# Designing a minibinder against a DUF4406 domain-containing protein

The target is a DUF4406 domain-containing protein from the Terrabacteria group.

Target sequence: MLLYIAGPVTGIEDDNLPAFEEAARKLRAAGHRAEIPHEFVTAGTWRGAMCQCIGRIAYRWATEPEDAFGLAVLEGWEESRGAKMEKAVAEAMGIPVKTVGEWTEGGKL

Starting binder sequence: SKKREKFKKEFLKKFYAQLDVILKNNTDDKILVESIVKLIKLVRILLDEKDIDKSKIKARKLKKELDPNNPDDRFVIKEIFEYLKLVS

Backbone model:
């Protein structure tokens, strides 16, 4: 699957990049493709970054094969307005949303 | 076609501008998500659906979910109208 990784960024040291990179590593080791917001977000404001992230989710959902795209949430996503919004959008569109651990449990058979 | 590809490029610019409008209006997050989801459904119709006849059916179905009294929904209604006119 191609998995967009959602989690807390704002107000965390280094934009929480180490946590996102570790999640991507685990998902890739389980046979998935992974994408993190740090790879494409260039906006300097929360609203601008949110537009870019929601736009990326919409693009992937529109262009990936059916059932080939999902969201993986990091620990702490519940405290992130952006991650909660991304999760709610994905769920309303029927995109599967699971924790990193849940995605890795089914990834190797 | 070249006309459909040009419409898709111009729509993607409008899509990002409309996302900014929705997020700027700082309403309840639940309402923001509802507006965003309707907008994304149109993106999929335009980007993913290669069969033009199927895209028209999906666009008409989406239009039925929209409220012309809602400003965010009016944007989607207008874009559906322009798309259906283009591909007719």
């Amino acid at each position: 699957m191609l998995l967009y990784i959602a989690g807390p960024v704002t107000g965390i040291e280094d934009d929480n990049l180490p946590a996102f990179e570790e999640a991507a590593r685990k998902l890739r080791a389980a046979g998935h493709r992974a994408e993190i917001p740090h790879e494409f977000v260039t906006a300097g404001t929360w609203r601008g970054a949110m537009c870019q992230c929601i736009g990326r989710i919409a693009y992937r959902w529109a262009t990936e094969p059916e059932d080939a795209f999902g969201l993986a949430v990091l620990e702490g996503w519940e405290e992130s307005r952006g991650a909660k919004m991304e999760k709610a959008v994905a769920e309303a569109m029927g995109i599967p949303v699971k924790t990193v651990g849940e995605w890795t449990e089914g990834g190797k058979l | 076609s070249k006309k459909r590809e040009k419409f898709k490029k111009e729509f993607l610019k409008k899509f990002y501008a409309q996302l900014d409008v929705i997020l700027k209006n700082n309403t309840d997050d639940k309402i923001l998500v509802e507006s965003i989801v309707k907008l994304i459904k149109l993106v999929r119709i335009l980007l993913d659906e290669k069969d033009i006849d199927k895209s028209k059916i999906k666009a008409r179905k989406l239009k039925k979910e929209l409220d012309p009294n809602n400003p965010d929904d009016r944007f989607v209604i207008k874009e559906i109208f322009e798309y259906l006119k283009l591909v007719s």

All structures and binding effects described here are computed predictions, not experimental measurements.

## Binder helix 1 and the target from R47 to G55

The starting sequence serves as the working design, and the first variant makes the mutation D20->Q. The binder's D20 lies against the target's R47 and forms a salt bridge with it. The mutation pushes predicted binding downward. Q20 touches the target's C51 instead, and binder I40 picks up target V89. A neutral amide cannot replace the charge pairing with R47, which probably accounts for the loss. D20 stays.

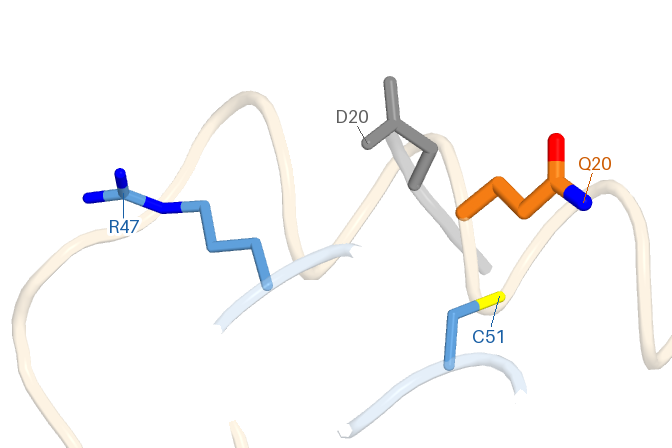
D20->Q is shown with the old side chain in gray, the new one in orange and target residues R47 and C51 in blue. Throughout, dashed lines are the polar contacts of just the one model drawn; the text follows the consensus of the predictions, so the two can differ.

Y16->K changes a binder tyrosine that rests on the target's G55. This variant's predicted affinity is lower than that of the working design. K16 finds no lasting partner on the target. Glycine leaves a helix surface exposed, and a flat ring likely covers that surface better than a flexible, charged chain does. Y16 is kept.

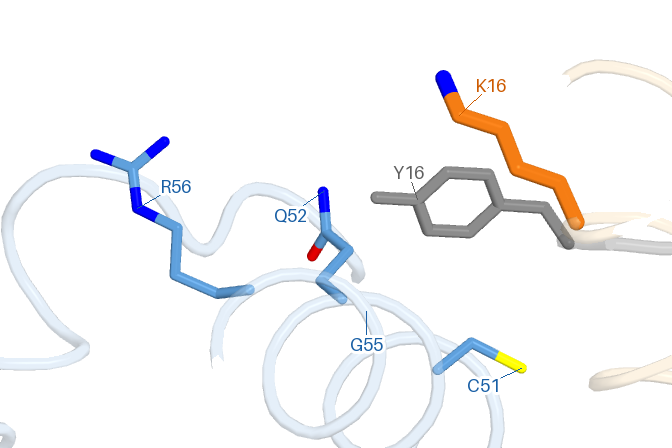
Y16->K is shown with target residues C51, Q52, G55 and R56.

L19->R replaces a binder leucine that sits against the target's C51 and I54. The computed effect is strongly unfavorable for binding. The variant cannot be placed reliably on the target, so there are no new contacts to read. Presumably a long, charged side chain is hard to accommodate on this nonpolar patch. L19 remains.

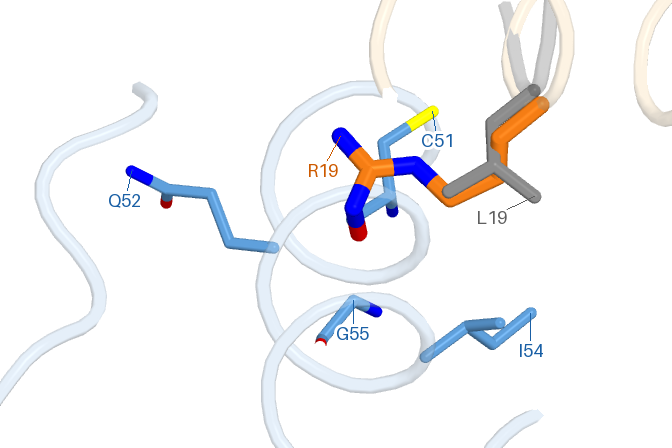
L19->R appears beside target residues C51, Q52, I54 and G55.

L23->F enlarges a binder side chain that touches the target's R47, M50 and C51. Basically, predicted binding does not move. The ring keeps those partners and also reaches target W46 and M85, while binder I36 loses contact with target I54. The gain and loss may cancel, a reminder that a wider reach need not mean a better fit. The working design keeps L23.

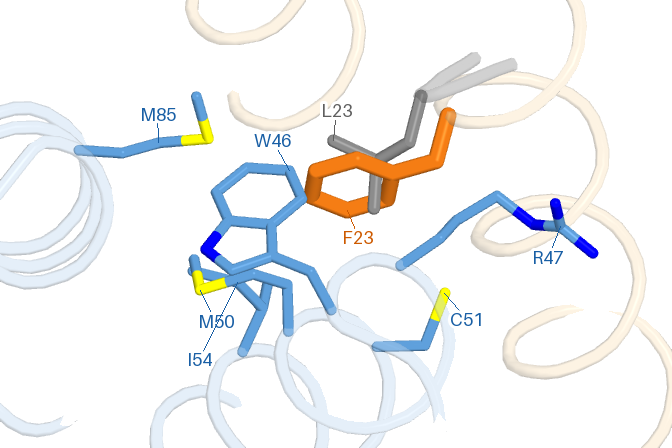
L23->F is drawn among target residues W46, R47, M50, C51, I54 and M85.

## Binder helix 2 and the target from R81 to M93

D29->E lengthens a binder residue that makes a salt bridge with the target's R81 and leans on its M85. The variant's modelled affinity is about the same as the working design's. E29 only grazes target K84, M85 and A88, and the salt bridge is gone. That pairing seems to contribute little, though the contacts do not show why. D29 is retained.

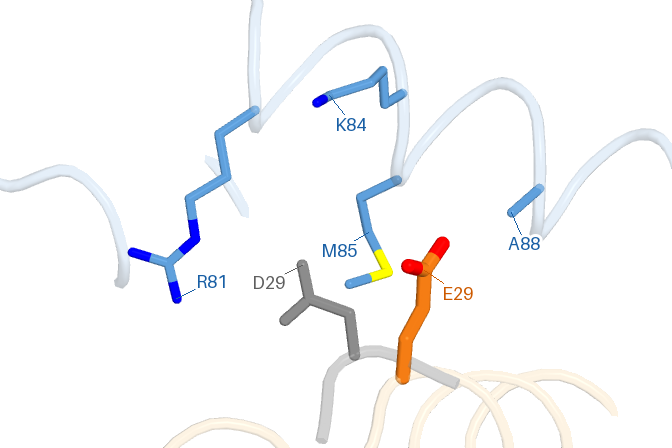
D29->E is shown with target residues R81, K84, M85 and A88.

V33->W puts tryptophan where the binder's valine meets the target's A88 and V89. The effect on predicted binding is very unfavorable. No trustworthy bound arrangement emerges. A likely reading is that the helices approach too closely here to make room for an indole ring. V33 stays.

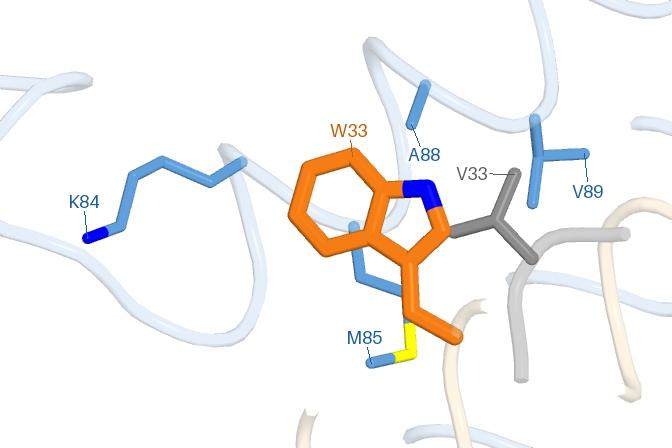
V33->W appears with target residues K84, M85, A88 and V89.

One turn along, V37->F changes the binder residue facing the target's A92. This mutation drives predicted binding sharply down. The binder's position on the target becomes uncertain, so any explanation is tentative. Valine opposite alanine suggests a narrow gap, which a phenyl ring could force open. V37 is kept.

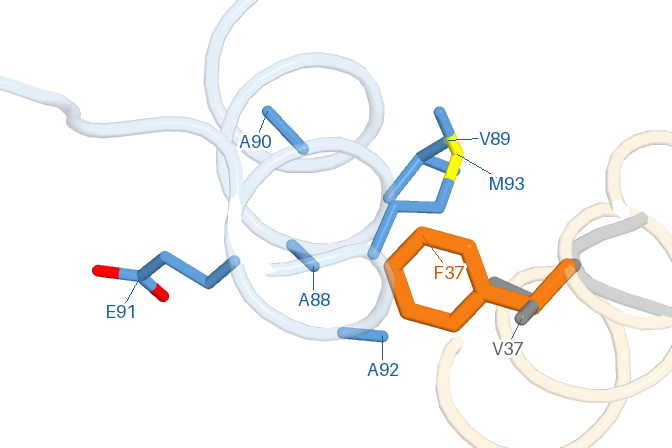
V37->F, laid onto the earlier design's pose, is shown with target residues A88 through M93.

L32->I swaps the binder leucine lying on the target's M85 for its isomer. The variant's expected affinity is higher than that of the working design. I32 touches the same methionine, so the contacts do not explain the gain, although branching nearer the backbone might give a snugger fit. I32 joins the working design.

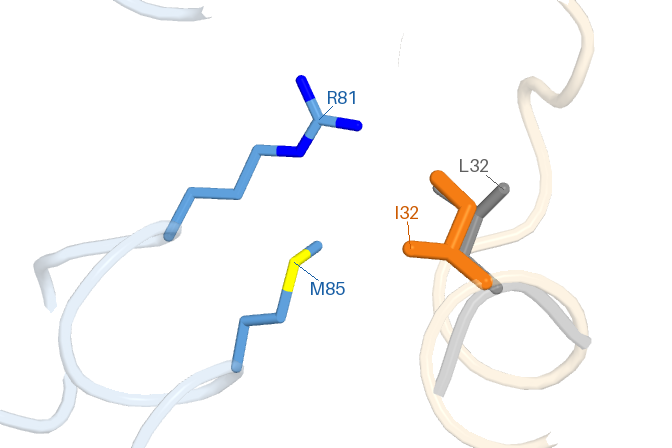
L32->I is drawn beside target residues R81 and M85.

## Binder helix 2 and the target from A58 to E66

D48->R reverses the charge of a binder residue that only brushes the target's A62. The predicted effect is strongly favorable for binding. R48 donates hydrogen bonds to the backbone of target A62 and E64 and forms a salt bridge with E66. Here a target helix ends in an acidic loop, and helix ends of this kind expose carbonyl oxygens. A long, positive side chain plausibly suits that setting far better than a short, negative one. R48 is carried forward with I32.

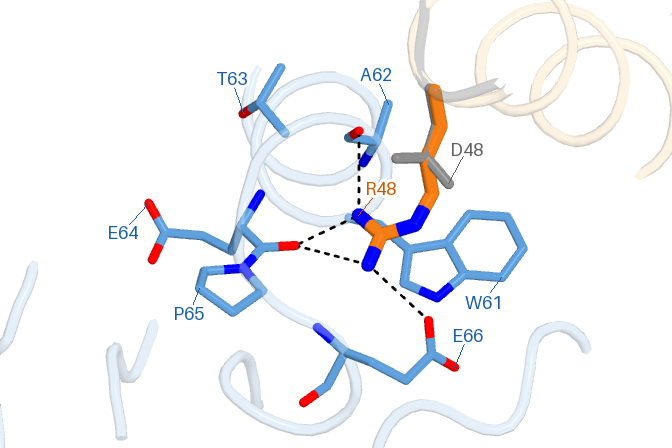
D48->R is shown with target residues W61 through E66.

The next variant combines V43->L with R48->K. Binder V43 lightly touches the target's A58 and A62, while R48 holds the backbone hydrogen bonds and salt bridge just described. Together, the mutations leave predicted binding about where it was. L43 settles more fully onto A58 and A62. K48 touches A62 and keeps the hydrogen bond to E64 but lacks the salt bridge, and binder F15 loses target G55. The mutations could offset each other, or each could matter little. Neither is adopted from this variant.

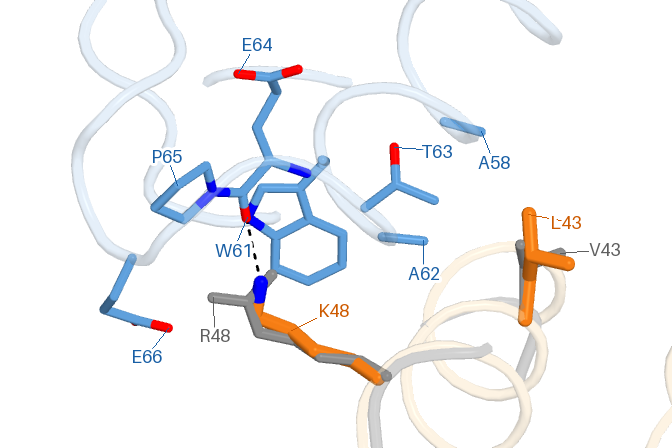
V43->L and R48->K appear with target residues A58 and W61 through E66.

## Binder helices 1 and 3

L23->A shortens the helix 1 leucine, which in the current working design contacts the target's R47, M50 and M85. This variant's computed affinity is far lower. A23 reaches only R47, and binder D20 no longer lies closely against that arginine. Leucine spans two target helices, and alanine probably leaves a hollow between them. Since phenylalanine is tolerated, the position seems to need hydrophobic bulk more than one exact shape. L23 stays.

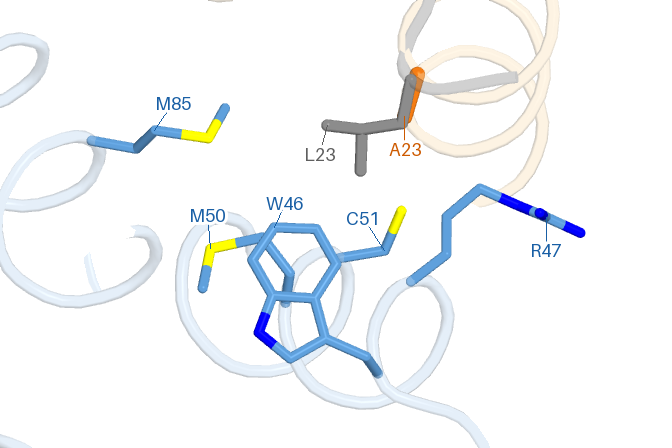
L23->A is drawn with target residues W46, R47, M50, C51 and M85.

K54->E reverses a charge on binder helix 3, where the lysine has no persistent contact with the target. The modelled effect on binding is neutral. E54 does not engage the target either, so this position is probably too remote for its charge to matter much. The working design keeps K54.

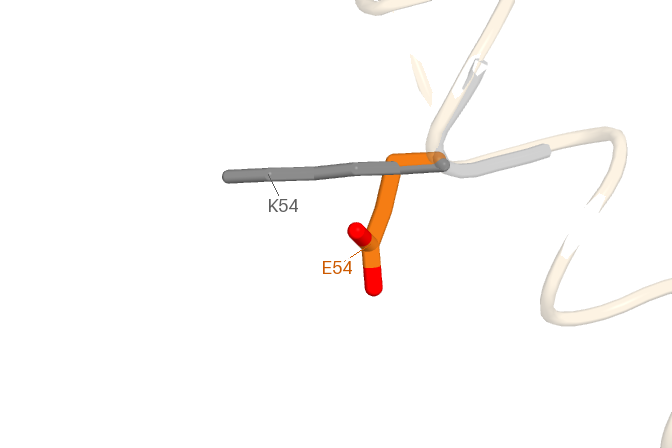
K54->E is shown with no target residue near enough to be drawn.

## Around the target's A62 and R47

V43->L is now paired with R44->V. Binder V43 makes glancing contact with the target's A58 and A62. Binder R44 lies along target W61, hydrogen bonds to its backbone and forms a salt bridge with E66. The pair pushes predicted binding upward. L43 rests on A58 and A62, and V44 on A62.

Contacts shift elsewhere too. Binder L12 meets target Y59, Y16 hydrogen bonds to the backbone of target G55, and D20 moves its close packing from target R47 to C51. Binder F15 and V37 lose target G55 and V89, respectively. Nonpolar side chains around A62 may let the helices seat better overall. Neither mutation is tested alone, so the credit belongs to the pair, and both enter the working design.

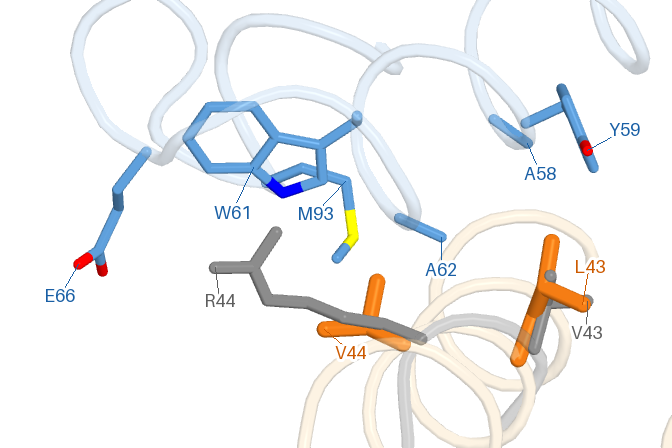
V43->L and R44->V are shown with target residues A58, Y59, W61, A62, E66 and M93.

L47->V trims a binder leucine that touches the target's Y59 and A62. Seemingly, the variant matches the working design in predicted affinity. V47 keeps A62 but gives up Y59, while binder V37 regains target V89. Either the reach to Y59 is dispensable or the regained contact makes up for it. L47 is retained.

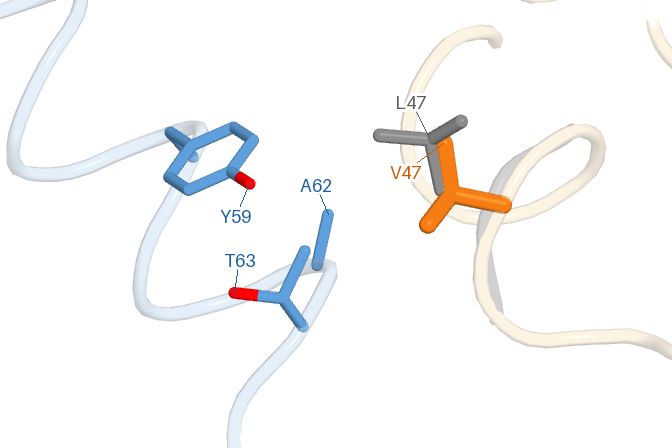
L47->V appears beside target residues Y59, A62 and T63.

K24->E and R48->L are made together. On binder helix 1, K24 lies against the target's R47. Binder R48 now hydrogen bonds to the backbone of target W61 and E64 and leans on E66. The combined effect is highly unfavorable for predicted binding. E24 still touches R47, but L48 merely skims A62. Binder D20 and L23 both lose target C51, and L43 loses A62. Leucine's side chain cannot donate hydrogen bonds, which is a plausible cause, but the charge reversal at position 24 may also unsettle helix 1. The variant does not separate the two, and neither is kept.

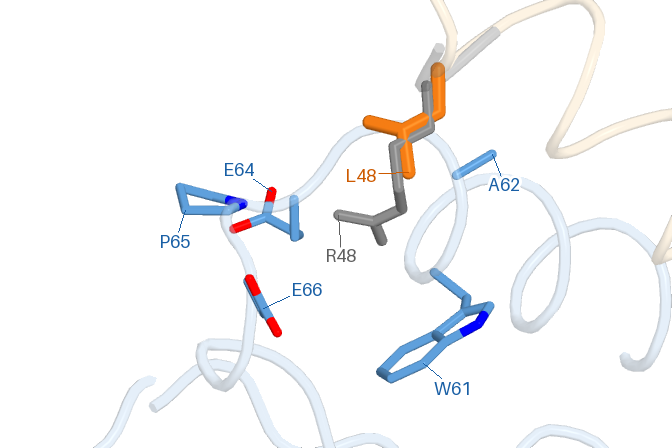
R48->L is drawn with target residues W61, A62, E64, P65 and E66.

R48->K, this time alone, replaces the same binder arginine with its hydrogen bonds to the target's W61 and E64. Basically, the mutation moves predicted binding neither up nor down. K48 preserves those backbone hydrogen bonds and touches target A62. This suggests that the site accepts either long, positive hydrogen bond donor. R48 stays in the working design.

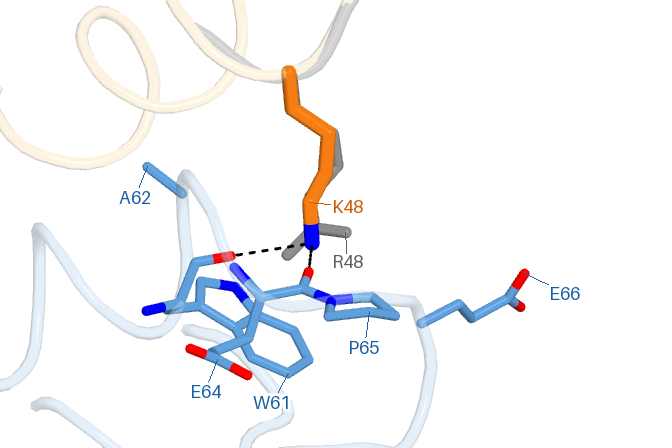
R48->K is shown with target residues W61, A62, E64, P65 and E66.

## The interface as a whole

The best design overall carries L32->I, V43->L, R44->V and D48->R. Its predicted binding is far better than that of the starting sequence, and its interface is modelled with confidence.

Final binder sequence: SKKREKFKKEFLKKFYAQLDVILKNNTDDKIIVESIVKLIKLLVILLREKDIDKSKIKARKLKKELDPNNPDDRFVIKEIFEYLKLVS

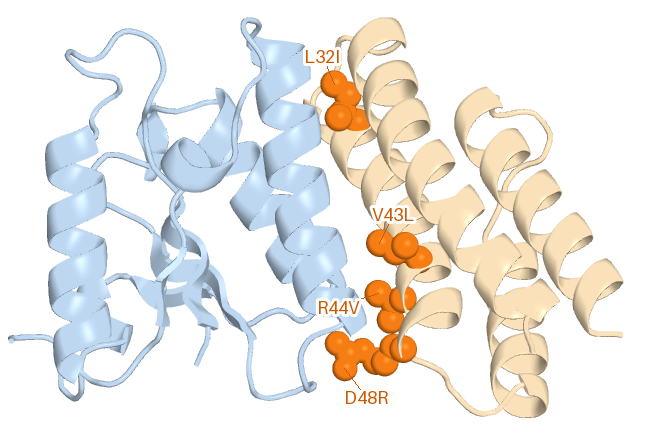
The whole final complex is shown with the target in pale blue, the binder in pale orange and the side chains that differ from the start as orange spheres.

The predictions favor a largely hydrophobic face on two binder helices, with charged residues near its edges. On helix 1, they favor tyrosine at 16 over the target's G55, leucine at 19 against C51 and I54, and a large nonpolar residue at 23, either leucine or phenylalanine. Aspartate at 20 supplies a salt bridge to target R47, which is present in the final complex.

On helix 2, they favor compact, branched side chains: isoleucine at 32 on the target's M85, and valines at 33 and 37 facing its A88 and A92. Binder I36 and I40 also line the interface, though neither is varied. Further along, L43 and V44 are favored as a pair around target A62, and position 48 calls for arginine or lysine to reach the backbone carbonyls by the acidic loop. The mutations tried at binder positions 29, 47 and 54 make little predicted difference.

The predictions argue against bulky aromatics at 33 or 37, positive side chains at 16 or 19, losing the negative charge at 20, shrinking 23 to alanine, leaving aspartate at 48, and combining glutamate at 24 with leucine at 48.